The binder covered a patch made mostly of β-strands on the iron donor protein CyaY from Bryobacterales, where a tryptophan and several valines lay among serines and other polar side chains.

Target sequence: MLTDQEFQQRVDQTLETVFAKLAGASDDYDFDVDMNNGALTVEFEEPRERFVVSPNSPVKQIWVSAHVQSYKFDWKPEADAFVLPDSGQTLEDLMVSAIQKRIPDFHL

Starting design, a 78-residue helical minibinder: NVRVRDIVDVILSLFDESEKKEVRDHLDDVLSEEGLNEEDSVDERQSRKIVEKFAKKQFGDNKVLQEAITELVLKRLQ

The predicted pose of the binder on its target:
């Protein structure tokens, strides 16, 4: 369905958008966010925890590890977004809810 | 200590049914290389080695994904 180039372009745009929003919010909340080697990480100190967002290019998915769970996002043309197939949540939706489990009043 | 079967079950739980044949093939290769059977018990160091070798076979050069899945699996085994 997506070519390798289309997948990479959409992943890059998605991760950069989510990174920019989280980085902007991180000044006001107790977490750090980084982008390295095409992967996004969110890190908390007390207690120490790390969320990881990485493309998984061979299967054309975005993979997320958060709260000892894994999530796999597929490109959904109708939504013009990567979504969880079961719920329709976007990557931003999941990351907000995952951070809210640590910081209940977190908002973008 | 955990049984190798427990490691195998946790890893398989992270993949869709359509992926499980490939995952099992990679796991079988790792177990063969380590001289292990599913009934064997392994300590934390050896558990990490099994998972890291699996992650490398499954995800190739994506080291971020390798490290992330390794930590996820090991936390689930605790």

Helix 4 of the binder made most of the starting contacts, with Leu65, Ala68 and Ile69 against target Trp63, and Leu72, Lys75 and Arg76 around target Val68. Binder Leu14, Asp16 and Glu19 met target Lys72. All structures and outcomes here were computed rather than measured, with each effect reflecting how a structure prediction rated the interface.

## Trial 1: E19D

E19D gave a poorer predicted binder than the starting design. Glu19, in binder helix 2, had formed a salt bridge with target Lys72, whereas Asp19 only grazed target Val59. Aspartate keeps the charge but is one methylene shorter, so it probably could not reach the lysine.

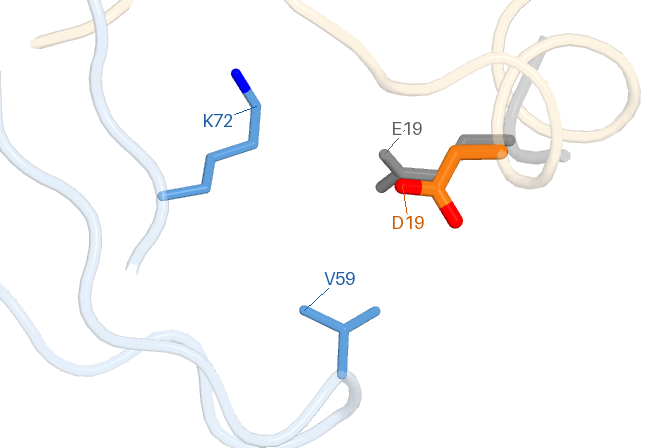
E19D near target Val59 and Lys72, with the old side chain in gray, the new one in orange and target residues in blue. The close-ups each come from a single predicted structure, whose polar contacts are dashed; the text goes by what most predictions agree on, which may be fewer bonds.

## Trial 2: L14V

With L14V, predicted binding was essentially unchanged, and the starting design remained the incumbent. Either residue at this helix 1 position made a backbone hydrogen bond to target Lys72. Such a bond needs no particular side chain, which may explain the tolerance.

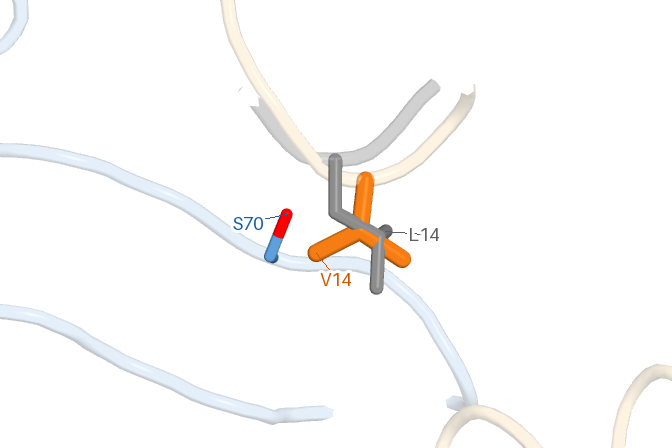
L14V beside target Ser70.

## Trial 3: A68V

A68V made the design a poorer predicted binder. The helix 4 alanine had rested against target Val52 and Trp63, but valine kept only the Val52 contact. A β-branched side chain may have been too bulky where the helix came close to the sheet.

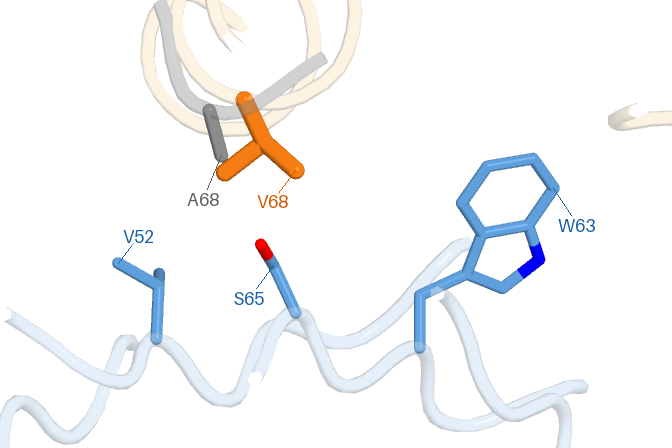
A68V with target Val52, Trp63 and Ser65.

## Trial 4: L65T

L65T produced a far poorer predicted binder. Binder Leu65 had lain across target Ser54, Asn56 and Trp63, and the threonine variant could not be placed reliably on the target. The shorter, more polar side chain presumably gave up packing that anchored helix 4.

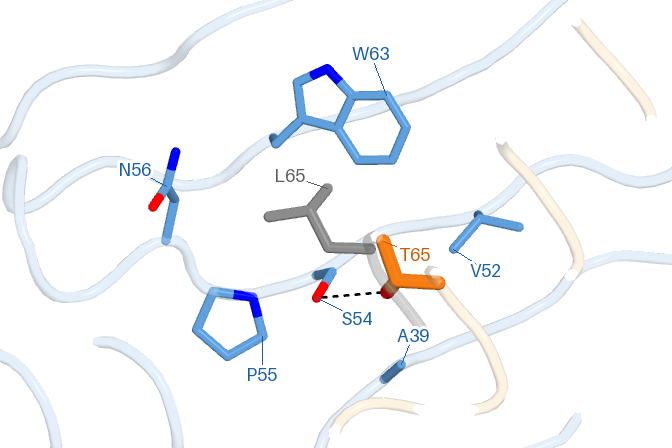
L65T among target Ala39, Val52, Ser54, Pro55, Asn56 and Trp63.

## Trial 5: L14I/E19Q

L14I/E19Q was a better predicted binder and became the incumbent. Binder Ile14 kept the backbone hydrogen bond to target Lys72. Gln19 gave up the salt bridge to that lysine and just brushed target Val59, while binder Asp16 gained packing against the lysine. This trial alone could credit neither substitution, but it showed that a design could improve without the position 19 salt bridge.

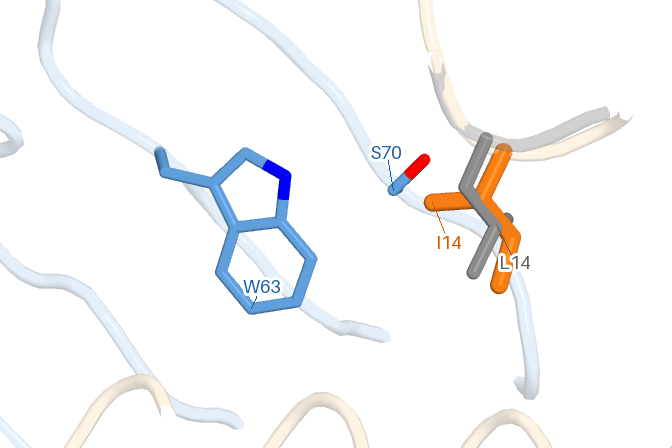
L14I beside target Trp63 and Ser70.

## Trial 6: I69L/L72V

The helix 4 pair I69L/L72V yielded a poorer predicted binder than the new incumbent. Binder Leu69 settled against target Trp63, which the incumbent's Ile69 had only skimmed. However, binder Leu72 had reached target Trp63, Val68 and Gln69, and its replacement reached only Val68. Binder Asp16 also stopped packing against target Lys72. The lost coverage apparently outweighed the gain.

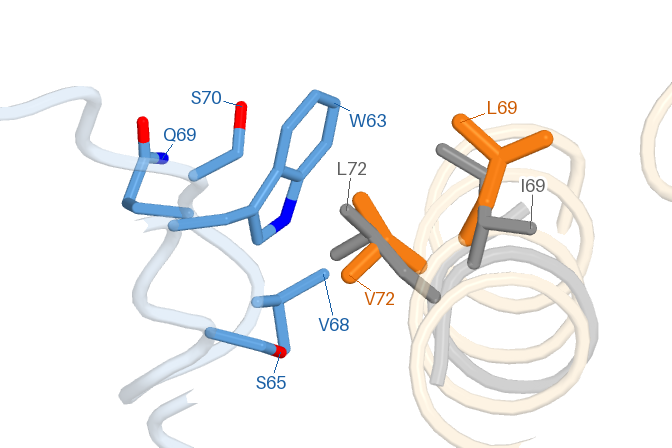
I69L/L72V with target Trp63, Ser65, Val68, Gln69 and Ser70.

## Trial 7: Q46K/K53R

Q46K/K53R was neither a better nor a poorer predicted binder, and it was not carried forward. Both positions lay in binder helix 3 and had no consistent contact with the target before or after, which fitted the neutral result.

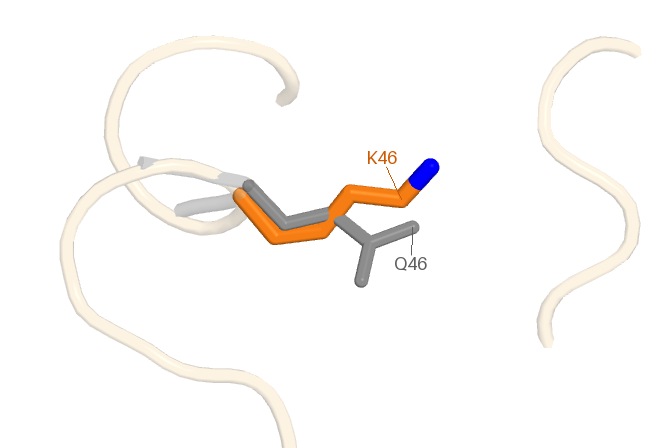
Q46K, with no target residue near enough to be drawn.

## Trial 8: L72V

On its own, L72V gave a far poorer predicted binder. The valine again held on to target Val68 but lost Trp63 and Gln69, and binder Asp16 again lost its packing against target Lys72. Leucine's extra reach therefore seemed important. The milder loss in trial 6 suggested that I69L had partly compensated, perhaps by covering the tryptophan.

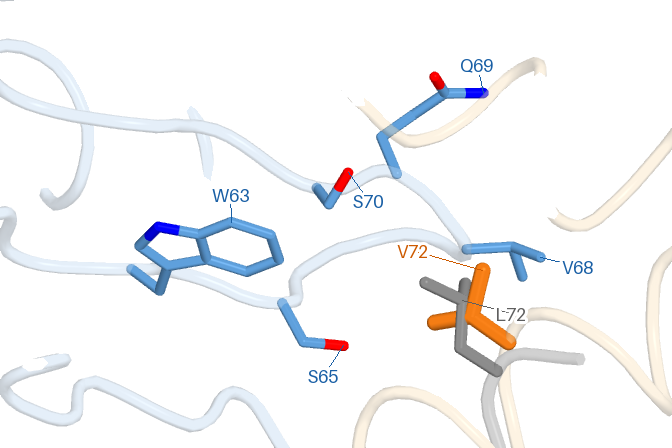
L72V facing target Trp63, Ser65, Val68, Gln69 and Ser70.

## Trial 9: I14T/L65T

I14T/L65T left the design a far poorer predicted binder. Binder Thr14 kept the backbone bond to target Lys72, while Thr65 touched target Ser54 and Trp63, hydrogen-bonded to the serine and no longer reached Asn56. Binder Gln19 gained a hydrogen bond to target Asn56, and binder Glu67 a salt bridge to target Arg50.

Against that, binder Asn62 lost its bond to the target Pro55 backbone, and binder Asp16 and Leu72 stopped packing against target Lys72 and Trp63, respectively. New polar contacts apparently could not replace the original fit. Trial 4 made L65T the likelier cause, although I14T was never tested alone.

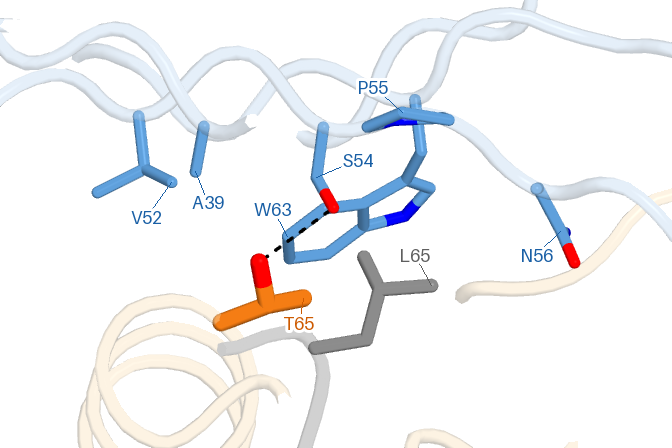
L65T surrounded by target Ala39, Val52, Ser54, Pro55, Asn56 and Trp63.

## Trial 10: F59H/N62D

The F59H/N62D variant was a much poorer predicted binder. In the incumbent, Phe59 of helix 3 had lightly touched target Asn56, and loop residue Asn62 had hydrogen-bonded to target Ser54 and the Pro55 backbone. No dependable binding arrangement emerged for the variant. Aspartate lacks the amide that can donate to a backbone carbonyl, a plausible cause, but the histidine's share was unknown.

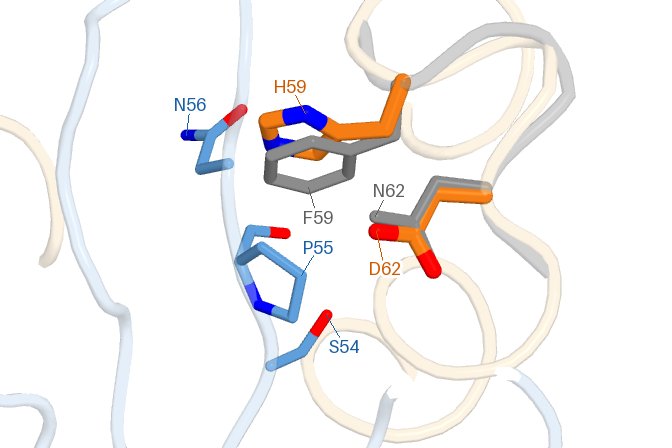
F59H/N62D laid onto the earlier design's pose, near target Ser54, Pro55 and Asn56.

## Trial 11: R76Q

R76Q made a better predicted binder and was carried forward with L14I/E19Q. Arg76, in binder helix 4, had hydrogen-bonded to target Gln69 and the backbone of target Val68. Glutamine kept only the backbone bond. A shorter, neutral donor may have served that site at less cost in flexibility, though the contacts alone did not explain the gain.

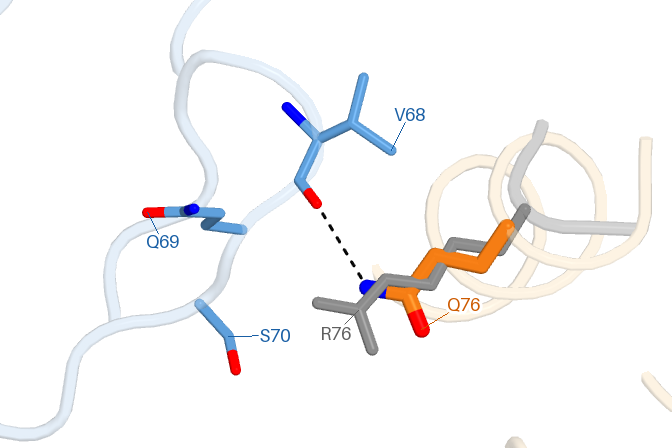
R76Q alongside target Val68, Gln69 and Ser70.

## Trial 12: F15W

F15W resulted in a poorer predicted binder. Phe15, in a binder loop, had made only glancing contact with target Lys72, whereas the new indole pressed against target Trp63. Binder Leu65 and Ala68 both lost contact with that tryptophan, and binder Asp16 lost its packing against the lysine. The larger ring seemed to gain its contact at the expense of helix 4.

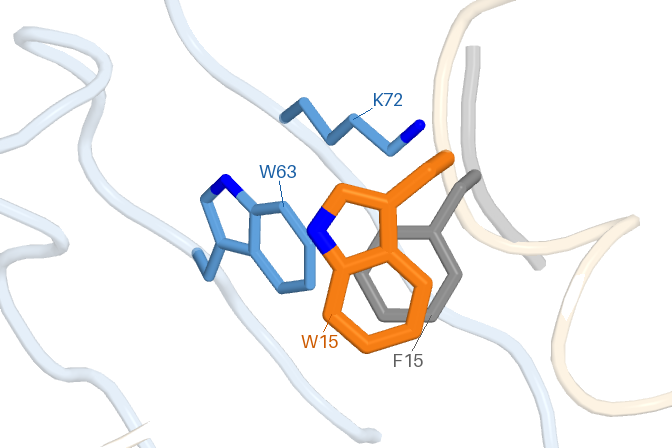
F15W with target Trp63 and Lys72.

## Trial 13: Q76F

With Q76F, the design became a far poorer predicted binder. The phenylalanine lay against target Val68, but its ring could not supply glutamine's hydrogen bond to that residue's backbone. The salt bridge from binder Asp16 to target Lys72 also disappeared. Since arginine and glutamine both fared better, this position appeared to need a donor.

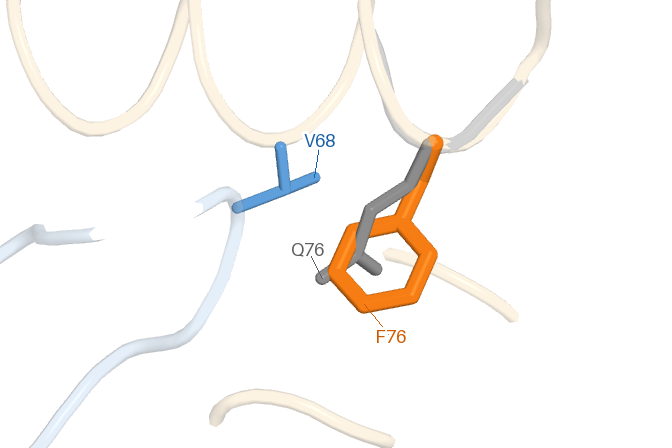
Q76F next to target Val68.

## Trial 14: Q19E/L72V

Q19E/L72V proved a far poorer predicted binder. In the incumbent, Gln19 had rested on target Val59, and Leu72 had spanned target Trp63, Val68, Gln69 and Ser70. The variant's placement was too uncertain to assign contacts. Given trial 8, L72V could have accounted for the drop, leaving the effect of restoring glutamate unresolved.

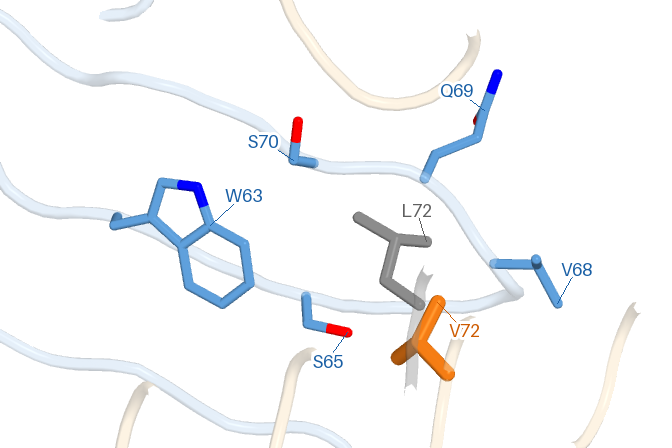
L72V near target Trp63, Ser65, Val68, Gln69 and Ser70.

## Trial 15: L65M

L65M gave a much poorer predicted binder. Methionine retained leucine's contacts with target Ser54 and Trp63 but lost Asn56, which hydrogen-bonded to binder Gln19 instead. Binder Asp16 lost both its packing and its salt bridge with target Lys72. Taken with L65T, this suggested that the site favored leucine's particular size and branching, and that hydrophobicity alone was not enough.

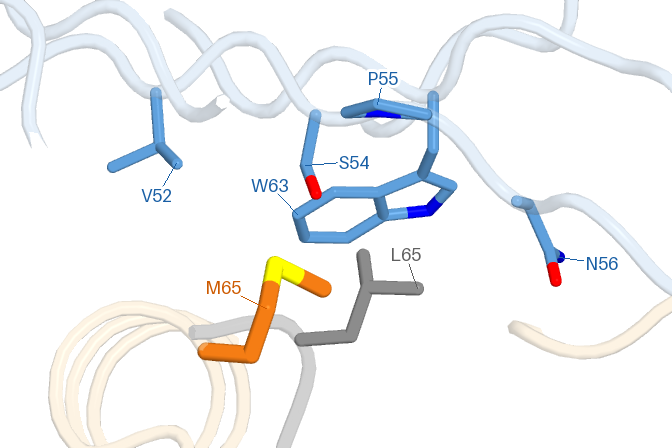
L65M among target Val52, Ser54, Pro55, Asn56 and Trp63.

## Trial 16: I69E

I69E produced a better predicted binder, which took over as the incumbent. Like isoleucine, the helix 4 glutamate lay against target Trp63, probably through its methylene groups. Binder Ile14, Phe15 and Phe59 now packed against that ring too, while binder Ala68 left it and Asp16 lost its packing and salt bridge with target Lys72. The gain may have come from this regrouping around the tryptophan, since the new charge formed no salt bridge with the target.

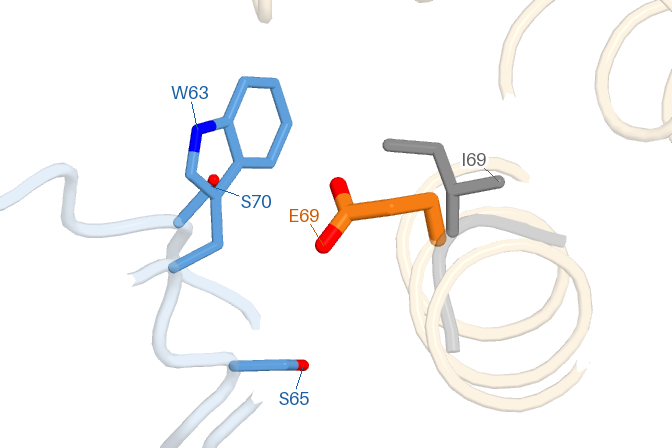
I69E with target Trp63, Ser65 and Ser70.

## Trial 17: L72Y

The L72Y variant was a far poorer predicted binder. Tyrosine touched target Val68, Gln69 and Ser70, just as the incumbent's leucine had, so the contacts did not explain the loss. With valine also faring badly, one inference was that this position tolerated only a narrow range of size and shape.

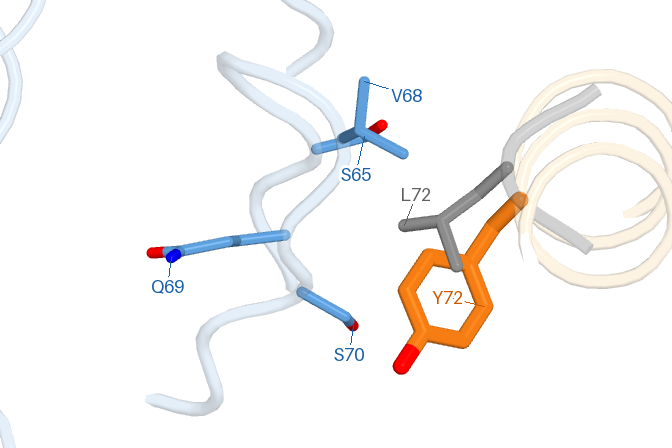
L72Y facing target Ser65, Val68, Gln69 and Ser70.

## Trial 18: I14L

The reversion I14L made a poorer predicted binder. Leucine preserved the backbone bond to target Lys72 but lost isoleucine's packing against target Trp63. This isolated a benefit of binder Ile14, at least in this background. Valine had merely matched leucine in trial 2, so β-branching and length may both have mattered.

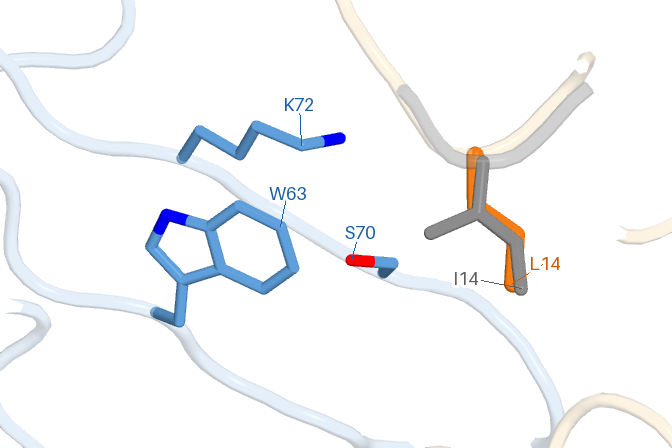
I14L beside target Trp63, Ser70 and Lys72.

## Trial 19: Q19F

Q19F led to a far poorer predicted binder. Phenylalanine sat against target Val59 as glutamine had, but binder Asn62 lost its hydrogen bond to target Ser54. The bulky ring may have shifted the binder on the sheet, although so small a change in contacts hardly explained so large a loss.

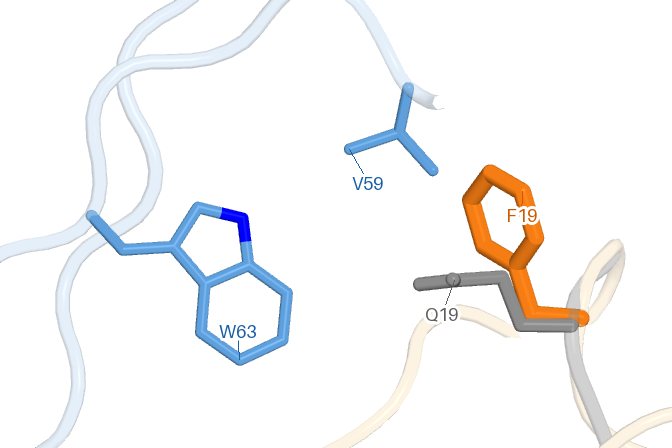
Q19F near target Val59 and Trp63.

## The final design and what the target favored

The best design came from trial 16 and carried L14I/E19Q/I69E/R76Q. It was a far better predicted binder than the start, with a confidently modelled interface.

Final sequence: NVRVRDIVDVILSIFDESQKKEVRDHLDDVLSEEGLNEEDSVDERQSRKIVEKFAKKQFGDNKVLQEAETELVLKQLQ

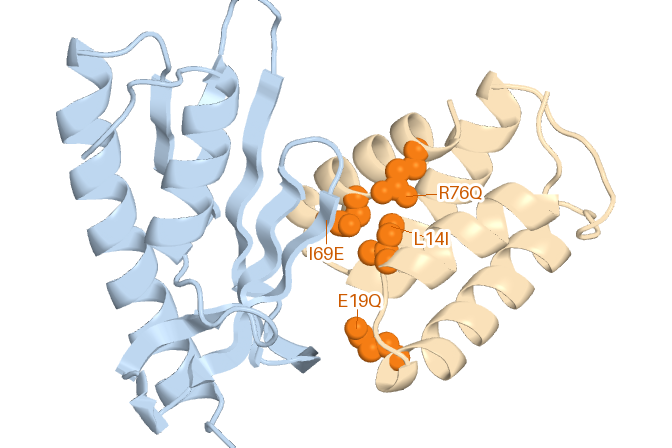
The final complex, with the target in pale blue, the binder in pale orange and the side chains that differ from the start as orange spheres.

The predictions favored a binder that gathered Ile14, Phe15, Phe59, Leu65 and Glu69 around target Trp63. Two helix 4 leucines appeared to carry much of the interface: Leu65 over target Ser54, Asn56 and Trp63, and Leu72 over target Val68, Gln69 and Ser70. Between them, a small alanine at binder position 68 suited target Val52. Binder Val64 and Lys75 touched target Ala39 and Val68, respectively, but were never varied.

For polar positions, the predictions favored neutral amides on the binder: Asn62 bonding to target Ser54 and the Pro55 backbone, Gln76 bonding to the target Val68 backbone, and Gln19 resting on target Val59. Salt bridges to target Lys72 were dispensable, while the backbone bond from binder position 14 persisted. The binder changes to avoid, by these predictions, were shortening or reshaping either leucine, adding bulk at position 15 or 68, and putting an aromatic ring in place of either glutamine.